Biochemist: The target is a tail terminator from Burkholderiales, or possibly one domain of it: MSDPVRVAFESRLAALVPALPTAWENTAYTPNLSVAFQKPALLRAAPENPAMGSAFYRETGVFQVTLCYPLNGGSGAADDRAKLIRGWFPRGSSVTASGVTVTIQRTPTIGPGASDGSFWCVPVSIPYYANILP

The starting design is a 72-residue minibinder: DEEEEREELKELLEDMIGVFRYNKREVRETGDEEDYNKYREAKENIKIEEEDKEEYKDDPEIQELIREYEAI

Folding the sequences together gives this model.
Amino acid sequence: MSDPVRVAFESRLAALVPALPTAWENTAYTPNLSVAFQKPALLRAAPENPAMGSAFYRETGVFQVTLCYPLNGGSGAADDRAKLIRGWFPRGSSVTASGVTVTIQRTPTIGPGASDGSFWCVPVSIPYYANILP
Amino acid sequence: DEEEEREELKELLEDMIGVFRYNKREVRETGDEEDYNKYREAKENIKIEEEDKEEYKDDPEIQELIREYEAI
């Protein structure tokens, strides 16, 4: 079974309509230069001991979604998709998988677009935490 | 309320310091350019708002956390 935090985020992202082709982490993906896609990545902290008196342990991290759009099409399409993703993960909302509830800690941040040489890329960063019962 | 907002910012700062210090160490150990780009992109994208910096300018605990975060 995959990590519950990863499953929660990836399942939630995949459910966003309209769907966008996705280069899942550590999975072969061959981009088509004429087709927009997204690249999710999960950045975790090392697990920390629970606070004194706490029955649970806190996992924290950032779910990063980089939106990659064909070059020379302007910035609007990627920005619109970034706003759609921002609204899909509202601050304080939760996503659950395998009994683990992941909470969106802050309204996702939409960063500046930049070319990577092949695509126009816009990063969306989603800070989160999950309280895990041992 | 104002104390709840402060606590949320404090928790965010503490959490993000932990995330990015850990990932910075992992990148140094692997040397992987892709991991470096992911960490740097996310770290630069998650900025402390100027409004928060001004609101808590006289709060030494919050100011220390901001300095720690921005130094990563």

Where do they meet?

Structural biologist: The binder's first helix lies across target strands bearing Thr60, Val62 and Pro127, with the target's Arg58, Gln105 and Arg106 nearby. Its second helix reaches the target's Glu25, Gln64 and Pro123. All structures and outcomes here are computed predictions, untested by experiment.

Biochemist: What does Gly18Ala + Val27Ala do in the binder's first helix?

Structural biologist: It ranks better, so both mutations are carried forward. Residue 18 only grazes target Ala45 before and after, and residue 27 has no lasting target contact. Alanine may steady the helix, which it suits better than glycine or valine, but neither mutation can be credited alone.

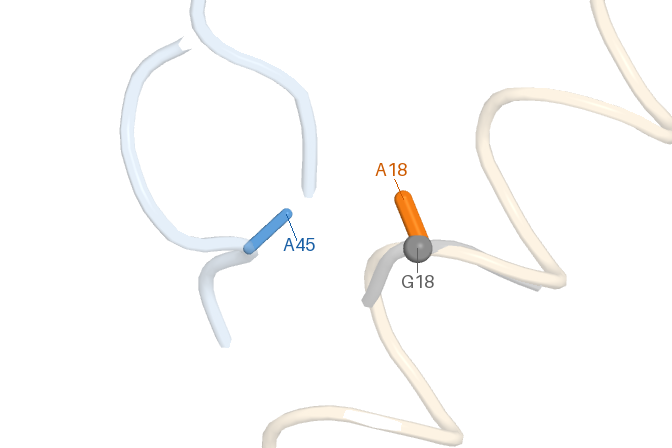
Gly18Ala near target Ala45, with the old residue in gray, the new in orange and the target's residues in blue. Each close-up shows one of several predicted models, with close polar atoms joined by dashes; the text counts only contacts that most of the models share.

Biochemist: And Asp15Glu, in the same helix?

Structural biologist: That ranks worse. Asp15 forms a salt bridge with target Arg58, rests on Thr60 and hydrogen-bonds to Gln105. Glutamate keeps all three and is no longer close to the target's like-charged Glu48, so the contacts don't explain the loss.

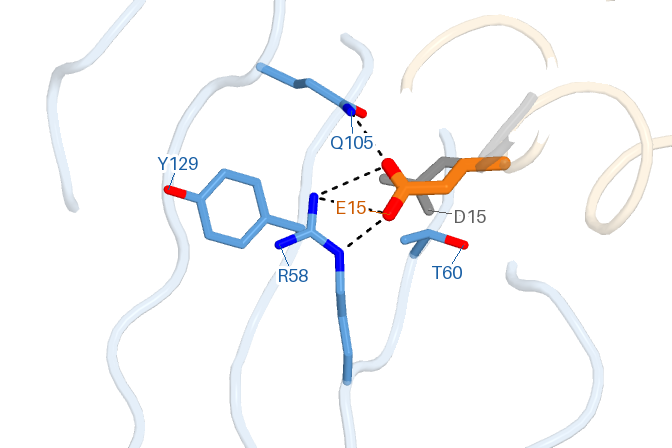
Asp15Glu with target Arg58, Thr60, Gln105 and Tyr129.

Biochemist: What about Asp15Leu + Glu49Pro?

Structural biologist: It is a far poorer predicted binder, with no reliable placement on the target. Leucine cannot make Asp15's polar bonds, and proline may distort the binder loop, where Glu49 has no persistent target contact in the best design so far. Either could be responsible.

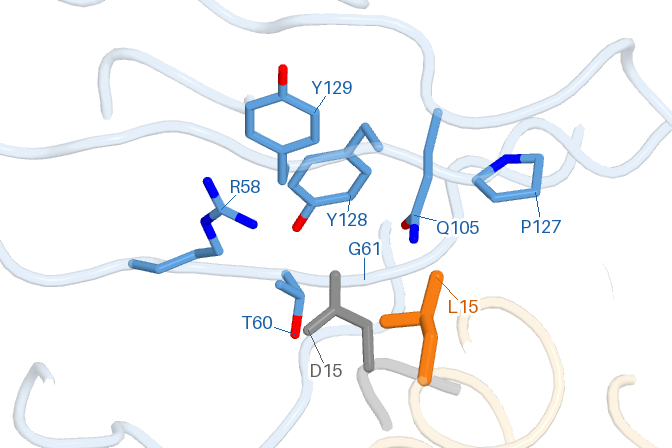
Asp15Leu with nearby target residues, including Arg58, Thr60 and Gln105.

Biochemist: How does Asp15Ile fare?

Structural biologist: It is computed to be unfavorable. Isoleucine lies against target Thr60 and Gln105, but the salt bridge and hydrogen bond are gone. The binder's Glu8 and Glu11 pick up Gln105, while its Val19 and Asn45 lose some packing. Nonpolar contact seems a poor substitute here.

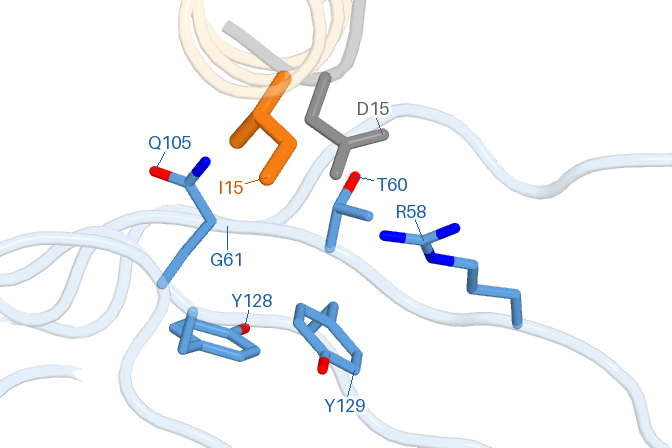
Asp15Ile with surrounding target residues, including Arg58, Thr60 and Gln105.

Biochemist: One helical turn earlier, what does Leu12Trp do?

Structural biologist: It is predicted to be harmless, with no clear gain, so leucine stays. Both side chains lean on target Gln105 and Arg106. There appears to be room for a large ring, but size alone earns nothing.

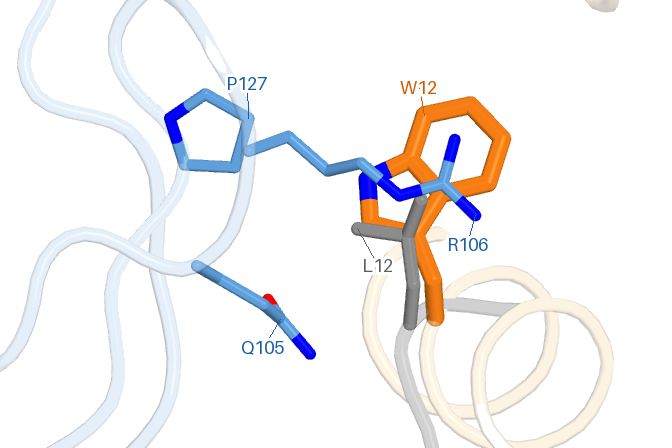
Leu12Trp beside target Gln105, Arg106 and Pro127.

Biochemist: And Asp52Lys, in the binder's third helix?

Structural biologist: It ranks far worse, and the complex has no dependable predicted arrangement. Asp52 forms a salt bridge with target Arg106. Lysine would turn that attraction into repulsion, a plausible cause.

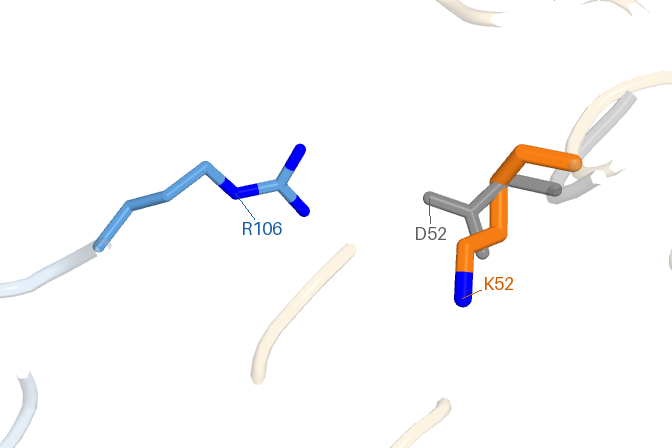
Asp52Lys near target Arg106, with the variant overlaid on the earlier design's pose.

Biochemist: What happens with Leu12Met?

Structural biologist: It is predicted to be harmful. Methionine touches target Gln105 and Arg106 just as leucine does, so the contacts give no reason. Its more flexible chain may cost more to hold in place.

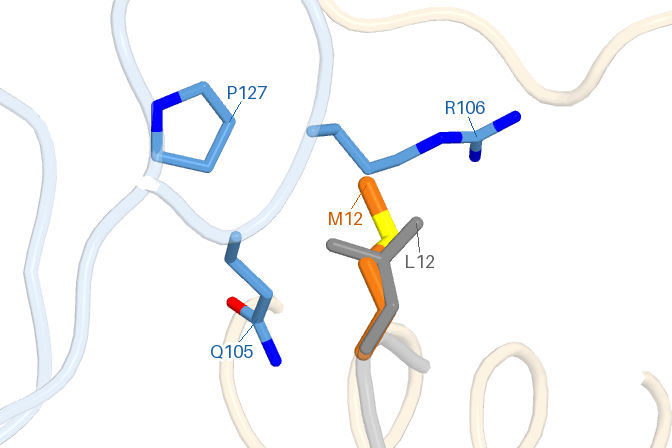
Leu12Met against target Gln105, Arg106 and Pro127.

Biochemist: And Leu12Tyr?

Structural biologist: That is computed to be favorable and joins the best design so far. Tyrosine keeps target Gln105 and Arg106 and also reaches Pro127, though the binder's Asn45 loses its packing against Ser125. Flat rings sit well on arginine and proline. Since tryptophan brings no gain, tyrosine's particular shape probably matters.

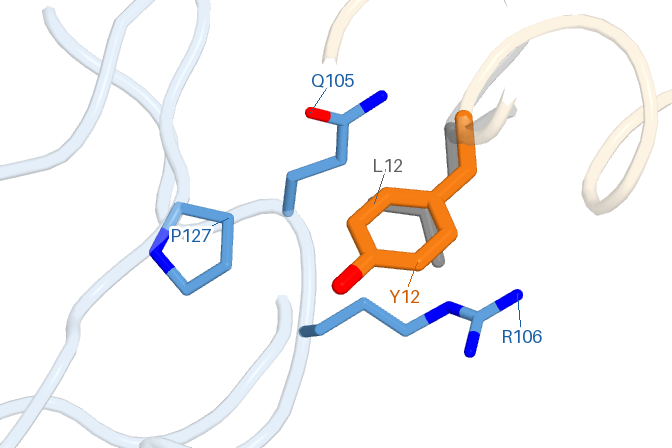
Leu12Tyr with target Gln105, Arg106 and Pro127.

Biochemist: What does the next step, Glu14Lys, do?

Structural biologist: It ranks about the same and isn't kept. Neither side chain engages the target from this spot on the first helix, which may be why reversing the charge matters so little.

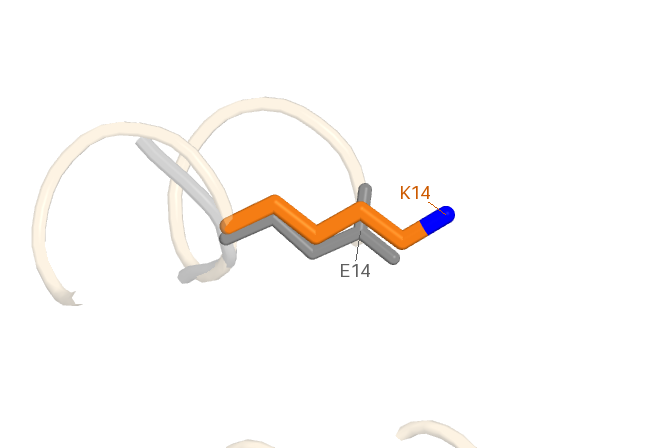
Glu14Lys, with no target residue close enough to be drawn.

Biochemist: How about Met16Tyr, in that helix too?

Structural biologist: It is computed to be strongly unfavorable. Met16 nestles against target Val62 and Pro127. Tyrosine keeps both, touches Gly61, and hydrogen-bonds to Gln105 and the backbone of Gly61 and Tyr128, while binder Asn45 regains its Ser125 packing. Those additions don't explain the drop; perhaps a rigid ring with a buried hydroxyl fits less comfortably than pliable methionine.

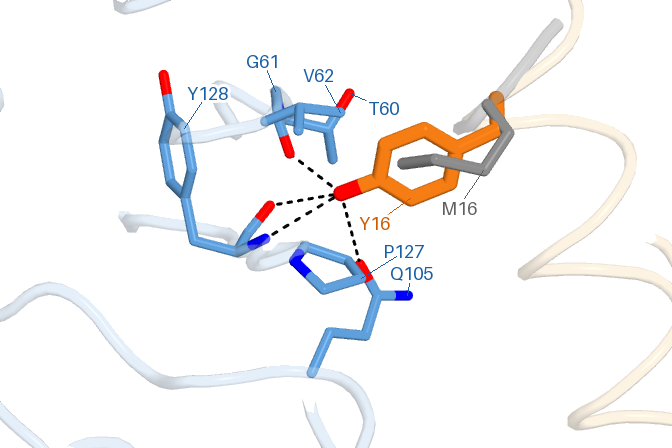
Met16Tyr among target Thr60, Gly61, Val62, Gln105, Pro127 and Tyr128.

Biochemist: What about Asp15Trp?

Structural biologist: It is a poorer predicted binder. Tryptophan spreads over target Arg58, Thr60, Gln105 and Tyr129, but gives up the salt bridge and hydrogen bond. Broader coverage apparently cannot replace them.

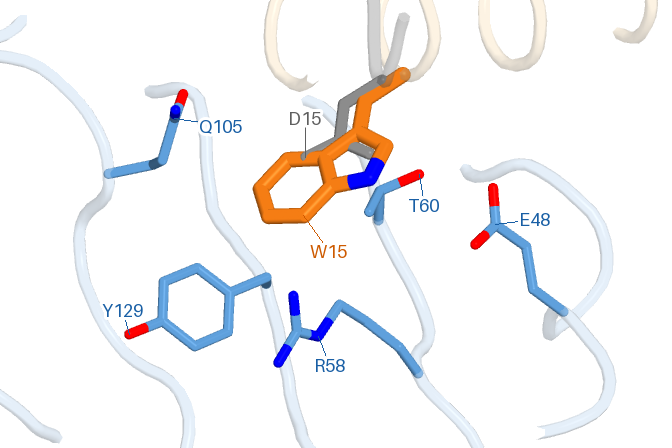
Asp15Trp with target Glu48, Arg58, Thr60, Gln105 and Tyr129.

Biochemist: And Arg25Asn, farther along the first helix?

Structural biologist: It is predicted to be neutral, so arginine remains. Neither residue holds a contact with the target, so the interface has little to lose or gain.

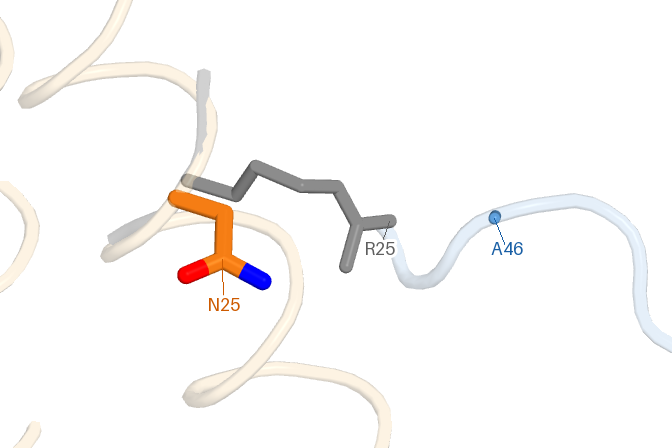
Arg25Asn near target Ala46.

Biochemist: In the binder's second helix, what does Glu41Ile do?

Structural biologist: It is predicted to be helpful and is carried forward. Glu41 hydrogen-bonds to target Gln64 and Thr66 and lies against Pro123. Isoleucine keeps only Pro123, while the backbone of binder Lys38 gains a hydrogen bond to Gln64. A nonpolar side chain may suit the proline ring and avoid the cost of partly burying a charge.

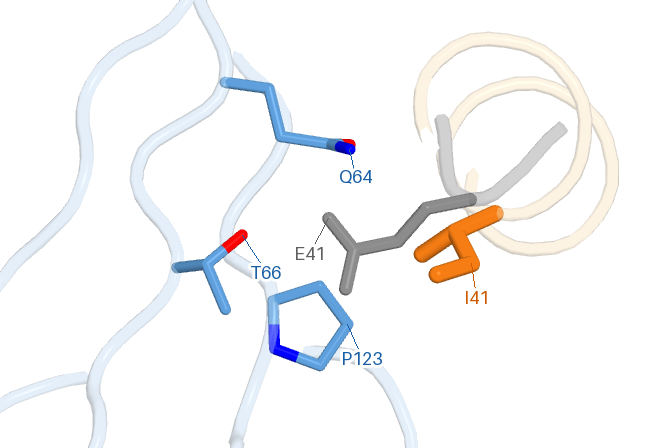
Glu41Ile with target Gln64, Thr66 and Pro123.

Biochemist: What about Tyr12Leu + Asp15Leu?

Structural biologist: The pair ranks far worse. Leu12 still touches target Arg106 and Pro127 but loses Gln105. Leu15 meets Thr60, Gln105 and Tyr129 without aspartate's polar bonds, and binder Glu8 loses a salt bridge to Arg106. Leucine has already ranked below tyrosine at 12, but the loss cannot be divided between the mutations.

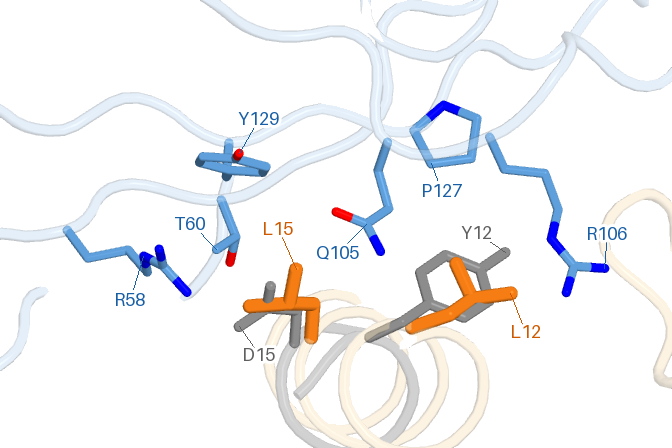
Tyr12Leu + Asp15Leu with target Arg58, Thr60, Gln105, Arg106, Pro127 and Tyr129.

Biochemist: And Tyr12Glu + Lys38Ser?

Structural biologist: That is a much poorer predicted binder. Glu12 gains a salt bridge to target Arg91 and keeps Gln105 and Arg106, but loses Pro127. Ser38 retains the backbone bond to Gln64, without lysine's salt bridge to target Glu25 or its contact with Ala41. Arg106 gains a bond to binder Lys47's backbone and loses its bridge to Glu8. The losses seem to outweigh the gains, though neither mutation is tested alone.

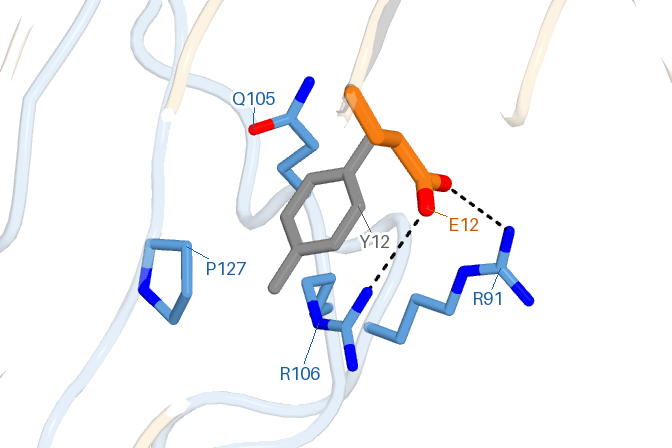
Tyr12Glu with target Arg91, Gln105, Arg106 and Pro127.

Biochemist: What does Tyr22Phe do in the first helix?

Structural biologist: It ranks about level, and tyrosine stays. Either ring covers target Ala45 and Ala46, suggesting that the hydroxyl adds little.

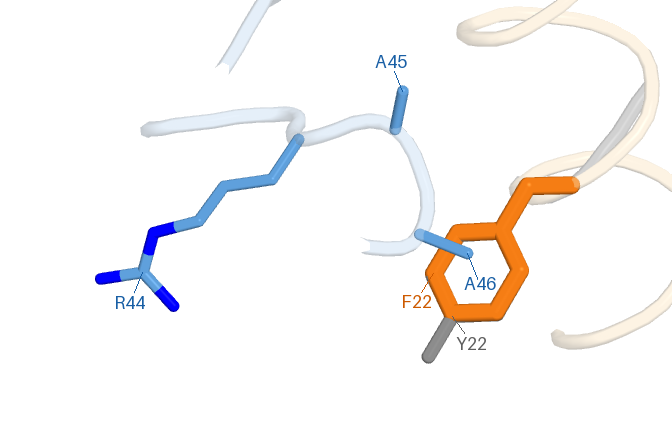
Tyr22Phe beside target Arg44, Ala45 and Ala46.

Biochemist: Which design comes out best overall?

Structural biologist: The one carrying Leu12Tyr + Gly18Ala + Val27Ala + Glu41Ile. It ranks far better than the start, and its interface is confidently predicted: DEEEEREELKEYLEDMIAVFRYNKREARETGDEEDYNKYRIAKENIKIEEEDKEEYKDDPEIQELIREYEAI

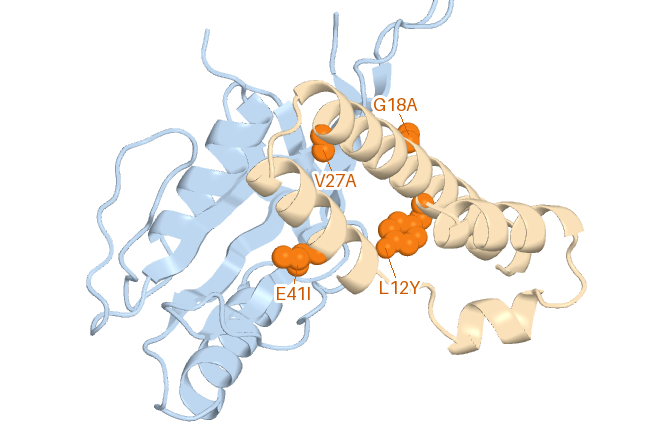
The final complex, with the target in pale blue, the binder in pale orange and side chains that differ from the start as orange spheres.

Biochemist: So what does this target want from a binder?

Structural biologist: In the first helix, the predictions favor tyrosine at 12 against target Gln105, Arg106 and Pro127, aspartate at 15 for Arg58 and Gln105, and methionine over tyrosine at 16 against Val62. Either tyrosine or phenylalanine serves at 22. In the second helix, they favor isoleucine over glutamate at 41, beside target Pro123.

Other binder residues support the modelled interface without having been varied alone. Glu8 and Glu11 pair with target arginines, and Lys38 with Glu25. Val19, Phe20 and Ile46 supply nonpolar packing, while Asn23 and Asn45 hydrogen-bond to the target's backbone.

The predictions argue against a positive charge at binder position 52, methionine at 12, and any of the tested replacements for Asp15, even glutamate. They also give no reason to chase extra contacts for their own sake, since Tyr16 adds them and ranks far worse.